Side-chain changes in a minibinder against a TtsA-like glycoside hydrolase

The site on this alphaproteobacterial TtsA-like glycoside hydrolase family 108 domain-containing protein posed a mixed chemical problem: an acidic, glycine-rich loop and helices bearing aromatic and basic side chains had to be matched by one 66-residue binder. All structures were computed, and the binding changes reflect a model's assessment of each variant's interface rather than measurements.

Target sequence: MADTFPKCLAFTLTQEGGFVDNPEDPGGATNFGITLGTLRGWLGDDALGVEAIKDIPQSTVDAIYRADYWNRVMAESLPAGLDLMVFDHGVNAGPAVSARLLQQSLGFTGAAVDGAIGPVTQKAADVADPLATIAQLAALQSAYYHGLRGYDVFGRGWLARVERRKETAMAMAETASGT

Starting binder: EDFLERLLRSSPEDGYEALMEFRERLPESQRNLSNEELARLFRRRYPSVFRRLFGFGFEIEDFEER

Predicted starting complex, target first:
């Protein structure tokens, strides 16, 4: 199959805010969801200023997202569509949470839900019905947000992203299957 | 405890309490904002933290509901 990372990242970046730099923000200057602190660490240059993150090259954005999120959830090993579900949720809620919800969607329970996407999880993902798995994972991701305090203020935004993610993922899975 | 340091280390499950603590630190004239108005002010002040705690691409239309 073709490398799906570019399509998955394009989805994620349309959900991320652009450049922001409020001096009161302890997160610091940020662009494409990447902080100046992250960029300094990535390039090994603590002297980088705000202009470096403002003008961050797309190739650097791609590399950081691939290393810090895509690879962390082993998304390259997942079927088309399910890779988007896990990758984008991992960007939003963290790779470990996303990986554990994947395992739950595949029927894992107890200690087997460990956030480690190894060969057993990869095989389960490969043999599962892709549309059913995407639907189950979307339900689990929605339940994750529904359980957070502040849901009545922010829940519409959280769930809208889950729904957009689900729709795109299902389209990706259908394209890959030829149906 | 330093509020800004807590914000930096916070996660989505801390978001509501972070928002309520932010309210208490506002001038008295702004403490009666609705939660949505408060969230918009928080986003303006701490956009990087807001994105991490409350969601990405947070251009929610006020009337999207179905």
């Amino acid at each position: 199959m073709a490398d799906t990372f570019p399509k998955c990242l394009a989805f994620t970046l349309t959900q991320e805010g652009g450049f922001v730099d409020n001096p009161e923000d302890p997160g610091g200057a940020t662009n494409f969801g990447i902080t100046l602190g992250t960029l300094r660490g990535w390039l090994g240059d603590d002297a980088l200023g705000v202009e470096a993150i403002k003008d961050i090259p797309q190739s650097t954005v791609d590399a950081i997202y691939r290393a810090d999120y895509w690879n962390r959830v082993m998304a390259e090993s997942l079927p088309a569509g399910l890779d988007l579900m896990v990758f984008d949720h991992g960007v939003n809620a963290g790779p470990a949470v996303s990986a554990r919800l994947l395992q739950q969607s595949l029927g894992f329970t107890g200690a087997a839900v460990d956030g480690a996407i190894g060969p057993v999880t990869q095989k389960a993902a490969d043999v599962a019905d892709p549309l059913a798995t995407i639907a189950q994972l979307a339900a689990l991701q929605s339940a994750y947000y529904h359980g957070l305090r502040g849901y009545d203020v922010f829940g519409r935004g959280w769930l809208a992203r889950v729904e957009r993610r689900k729709e795109t993922a299902m389209a990706m899975a259908e394209t890959a299957s030829g149906t | 405890e330093d509020f800004l340091e807590r914000l930096l280390r916070s996660s989505p499950e801390d978001g509501y309490e972070a928002l309520m603590e932010f309210r208490e630190r506002l001038p008295e004239s702004q403490r009666n904002l609705s939660n949505e108005e408060l969230a918009r002010l928080f986003r303006r002040r701490y956009p990087s933290v807001f994105r991490r705690l409350f969601g990405f691409g947070f251009e929610i239309e006020d009337f999207e509901e179905r």

Each variant was made from, and compared with, the incumbent, the best design up to that point. Mutations always refer to the binder.

R43A+F50Y changed a helix 3 arginine without lasting target contact and a helix 4 phenylalanine that lay against target F154. The predicted result was an improvement, and the variant became the incumbent. Neither new residue held a steady contact, although binder R51 now reached target V20. The contacts did not explain the gain, and neither mutation could be credited alone.

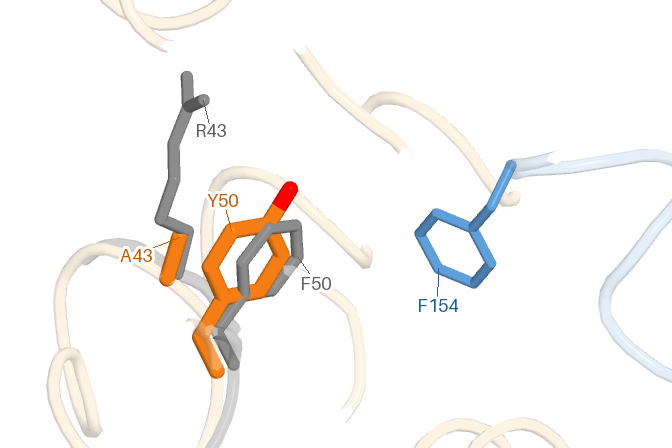
R43A+F50Y near target F154, with old side chains gray, new ones orange and target residues blue. Throughout, dashed lines are the polar contacts of just the one model drawn; some don't hold up in repeat predictions, and the text doesn't count them.

E36A+S48P replaced a noncontacting helix 3 glutamate and a helix 4 serine that hydrogen-bonded to target D25 and touched G27. Following these mutations, the binder was predicted to bind more weakly. P48 met target V20 and T30, the pose shifted, and binder L4 and L8 left target P26. Proline has neither a hydroxyl nor a backbone NH to donate, a plausible cause, although E36A was not tested separately.

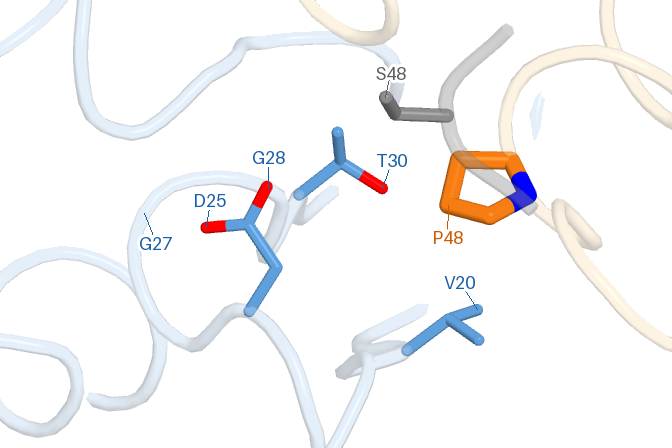
S48P beside target V20, D25, G27 and T30.

R45K altered a helix 3 arginine that rested against target E24 and formed a salt bridge with it. The mutation was judged neutral for predicted binding and was not retained. Lysine kept both interactions, suggesting that either long cation sufficed.

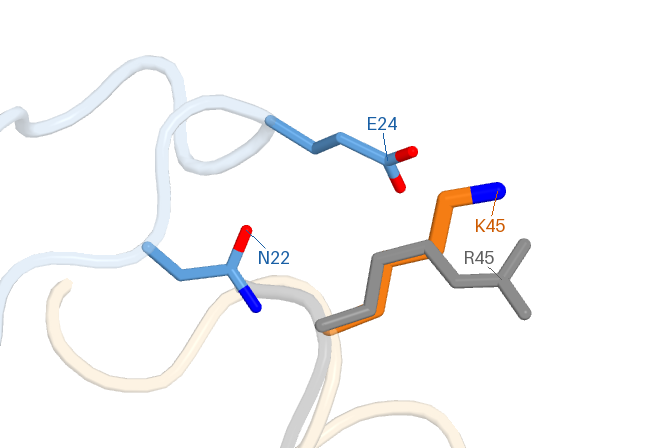
R45K with target N22 and E24.

Y46H changed the loop tyrosine preceding helix 4, which spanned target E24, D25 and P26. The prediction was for worse binding. Histidine hydrogen-bonded to the E24 backbone and still touched E24 and P26, but no longer D25. The smaller ring probably covered this loop less well.

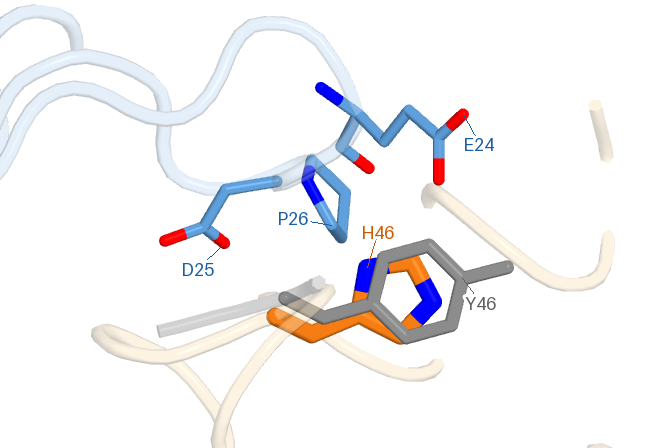
Y46H against target E24, D25 and P26.

E17W replaced a helix 2 glutamate paired with target R149. Relative to the incumbent, which stayed in place, modelled binding was essentially unchanged. Tryptophan found no consistent partner, so the lost salt bridge apparently contributed little.

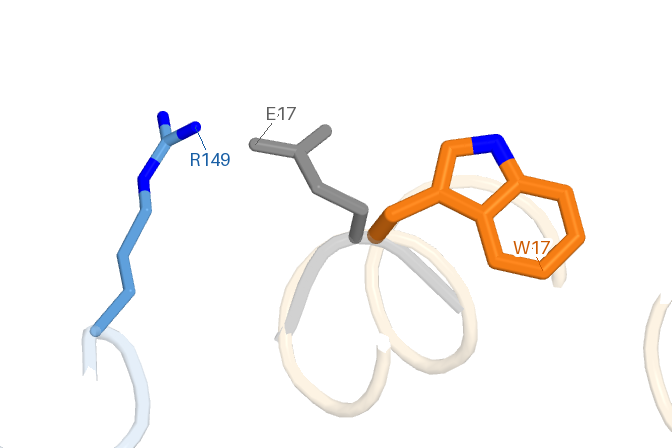
E17W near target R149.

L19R put a charge in helix 2 where leucine had contacted target F154. With it, the binder appeared in the model to bind far less tightly. No reliable bound arrangement emerged, perhaps because burying arginine against a hydrophobic patch was too costly.

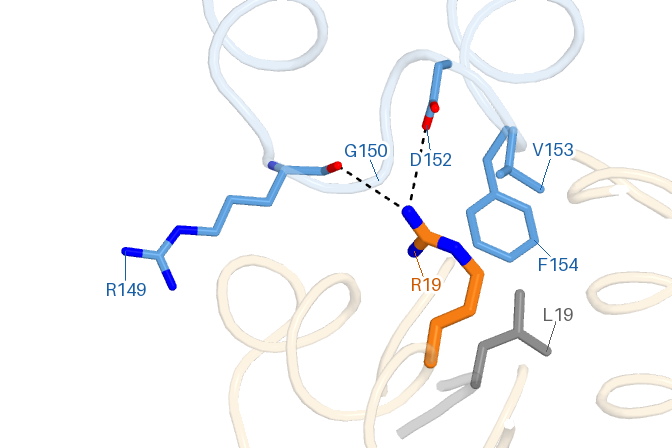
L19R near target R149, V153 and F154.

E13Q+Y46S changed a helix 2 glutamate hydrogen-bonded to target Y144, along with the tyrosine covering target E24 to P26. The pair was a predicted setback. The binder could not be placed with confidence. Loss of the ring fitted the Y46H result, but E13Q may also have contributed.

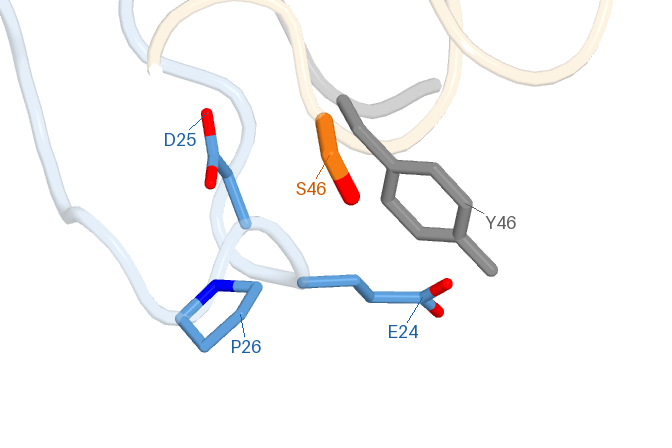
Y46S beside target E24, D25 and P26.

L53W enlarged a helix 4 leucine that only grazed target W158. Computed binding was weaker after the change. W53 formed backbone hydrogen bonds with target N92 and W158, and binder F58 gained contact with target G157. These additions did not account for the decline, though the bulky indole may have fitted poorly.

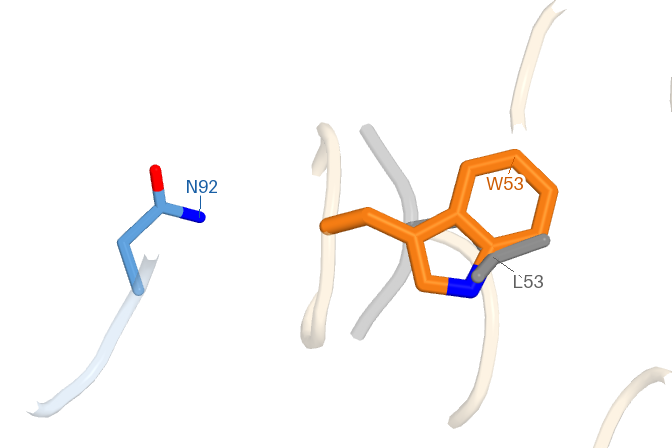
L53W near target N92.

S48R+F58P removed the serine bonded to target D25 and a helix 5 phenylalanine that touched target F154. The combination was a heavy loser for predicted binding. Its placement was too uncertain to assign contacts. Arginine may have crowded the target loop, or proline may have distorted helix 5.

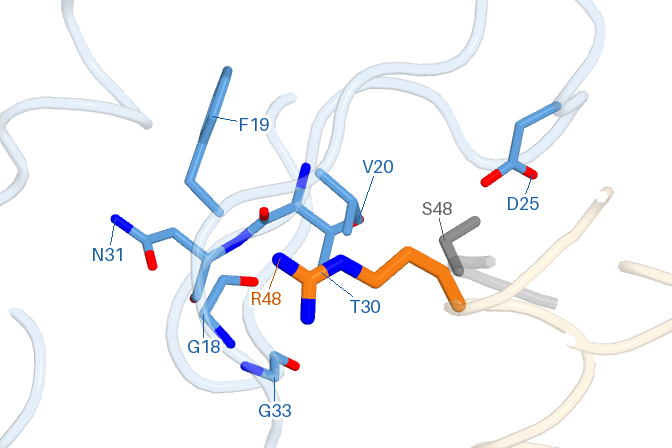
S48R laid onto the earlier design's pose, near target V20, D25 and T30.

L4M+V49D changed residues in helices 1 and 4 that both leaned on target P26. Much worse binding was expected from the computation. No dependable pose was found. Aspartate beside a proline ring and an acidic loop seemed the likelier cause, but the mutations were not separated.

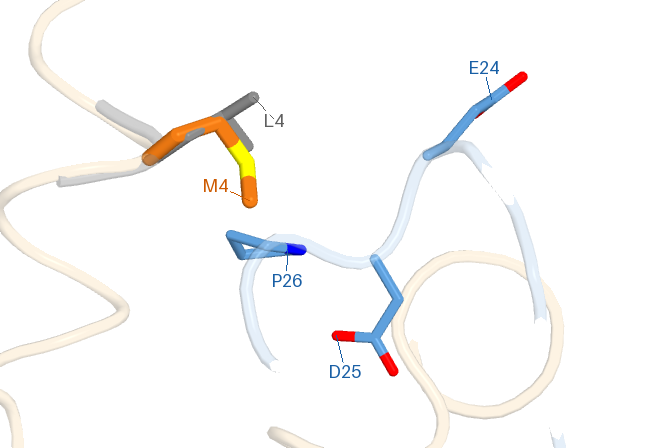
L4M laid onto the earlier design's pose, near target E24, D25 and P26.

L53I exchanged the leucine at the edge of target W158 for its isomer. Carrying it, the binder was improved in predicted binding and became the incumbent. I53 nestled against target F154 and made a backbone hydrogen bond with W158. Since the tryptophan variant also formed that bond, the compact, branched shape probably made the difference.

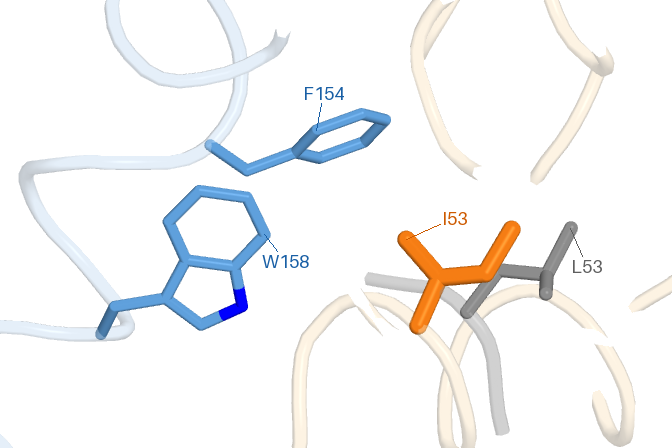
L53I with target F154 and W158.

F54S changed the next helix 4 residue, which contacted target F154 and G157 and had a backbone hydrogen bond with W158. The binder appeared to bind far more tightly in the model, and this variant took over as incumbent. Serine retained the F154 contact and the hydrogen bond but no longer touched G157. With no contact added at this position, relief of crowding was a possible explanation.

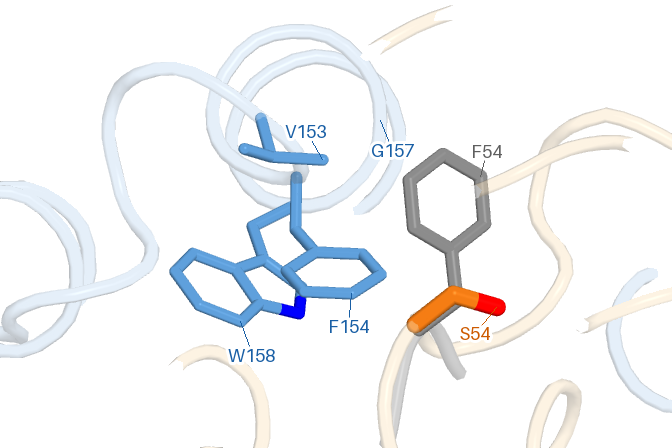
F54S beside target V153, F154, G157 and W158.

Y46R placed a cation where tyrosine lay across target E24, D25 and P26. The predicted outcome was a large setback. Arginine hydrogen-bonded to the E24 backbone and touched D25 but lost P26, while binder R45 no longer rested against E24. Complementary charge apparently could not replace the broad ring.

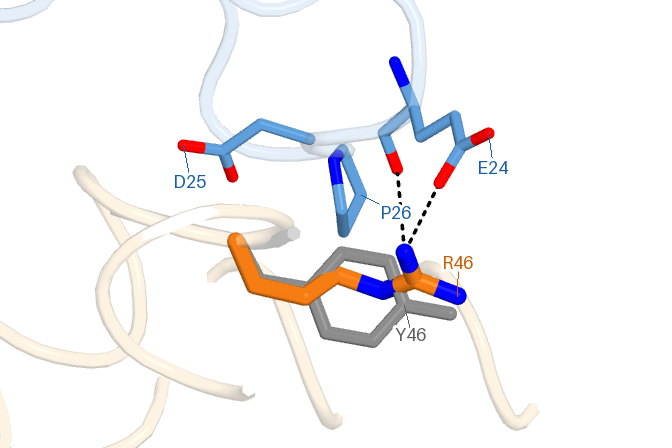
Y46R against target E24, D25 and P26.

L4K+E17D changed a leucine touching target P26 and the glutamate paired with target R149. The variant was predicted to bind about as strongly as before and was set aside. K4 kept the P26 contact and added a hydrogen bond to the target E24 backbone, while D17 preserved the salt bridge. Lysine's aliphatic stem may have stood in for leucine.

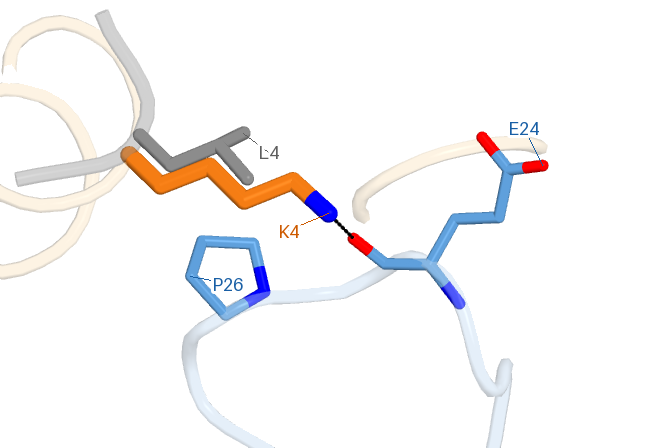
L4K near target E24 and P26.

Y16W enlarged a helix 2 aromatic residue that lay along target R149. It proved neutral for modelled binding, and tyrosine was kept. Tryptophan also reached target G150 and V153, but the extra coverage seemingly added little.

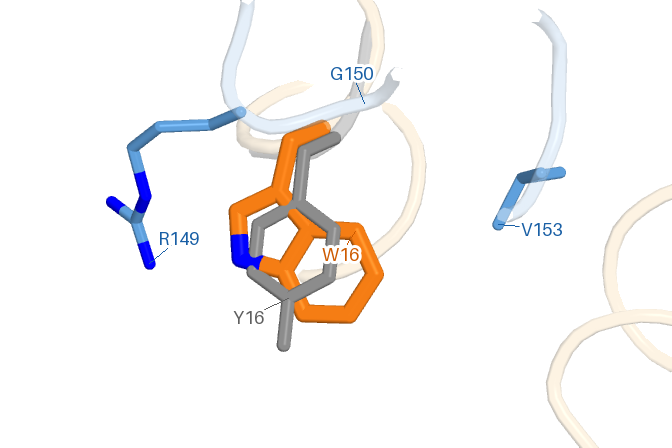
Y16W with target R149, G150 and V153.

S54V replaced the serine that touched target F154 and made a backbone hydrogen bond with W158. The calculation pointed to worse binding. Valine kept the F154 contact but lost the bond. As phenylalanine had kept that bond and also trailed serine, small size or polarity probably mattered too.

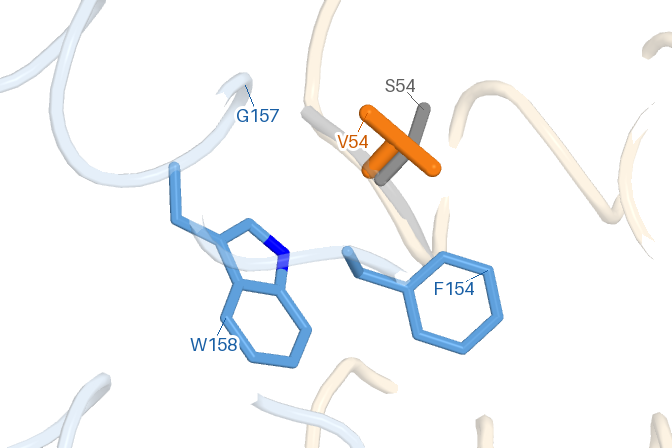
S54V beside target F154, G157 and W158.

E13P+V49T changed the glutamate that bonded to target Y144 and touched L148, together with the valine against target P26. Predicted binding was severely impaired relative to the incumbent. P13 retained only L148. T49 traded P26 for hydrogen bonds with target D25, while binder S48 lost its side-chain bond to D25. Either disturbance could have been responsible.

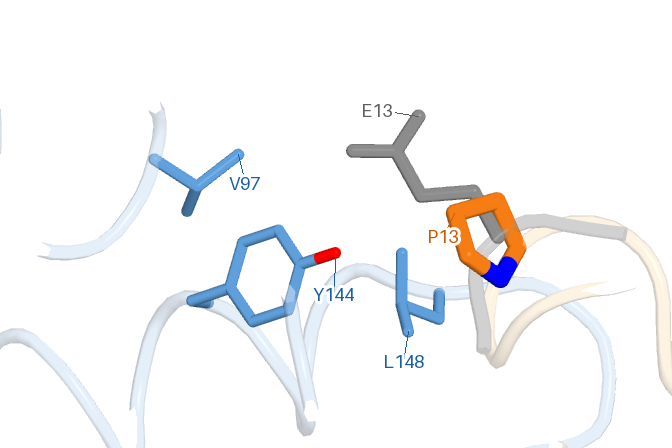
E13P near target V97, Y144 and L148.

Y46H was tested again, now alongside I53 and S54, replacing the tyrosine over target E24, D25 and P26. With it, the modelled binder appeared to bind less tightly. Histidine again bonded to the E24 backbone and lost D25, supporting the inference that coverage mattered more than an added hydrogen bond.

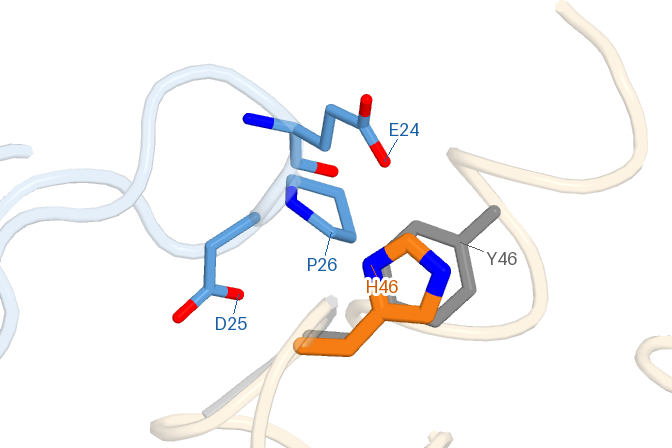
Y46H with target E24, D25 and P26.

The best design overall carried R43A+F50Y+L53I+F54S. Its interface was modelled confidently, with Y50 now touching target F154, and its predicted binding was far better than that of the starting binder.

Final binder: EDFLERLLRSSPEDGYEALMEFRERLPESQRNLSNEELARLFARRYPSVYRRISGFGFEIEDFEER

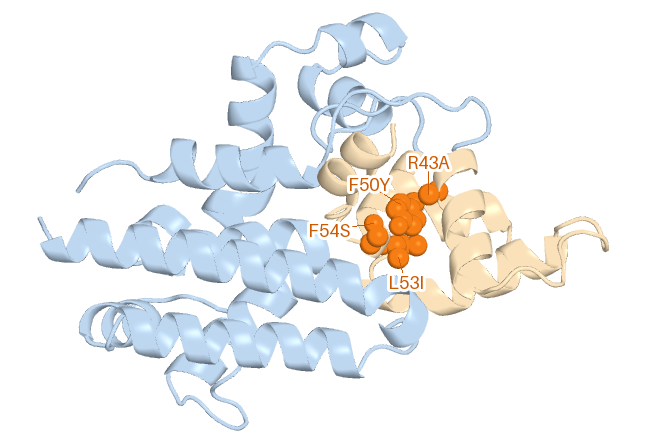
The final complex, with the target pale blue, the binder pale orange and side chains differing from the start as orange spheres.

The predictions favored a binder that engaged two regions of this target. The loop around target P26 was covered by binder L4, L7, L8, Y46 and V49. Here they favored tyrosine at 46 over histidine or arginine, and a cation at 45 met target E24. Keeping a nonpolar residue at 49, serine at 48 for target D25 and glutamate at 13 for target Y144 also seemed prudent, although that evidence came only from paired mutations.

Around target F154 and W158, the predictions favored careful fit: isoleucine at binder position 53, serine at 54 and leucine rather than arginine at 19. Positions 4, 16 and 17 tolerated the substitutions tried. The changes to avoid were bulk at 53 or 54, charge in the hydrophobic contacts at 19 and probably 49, and, less certainly, proline at 13, 48 or 58.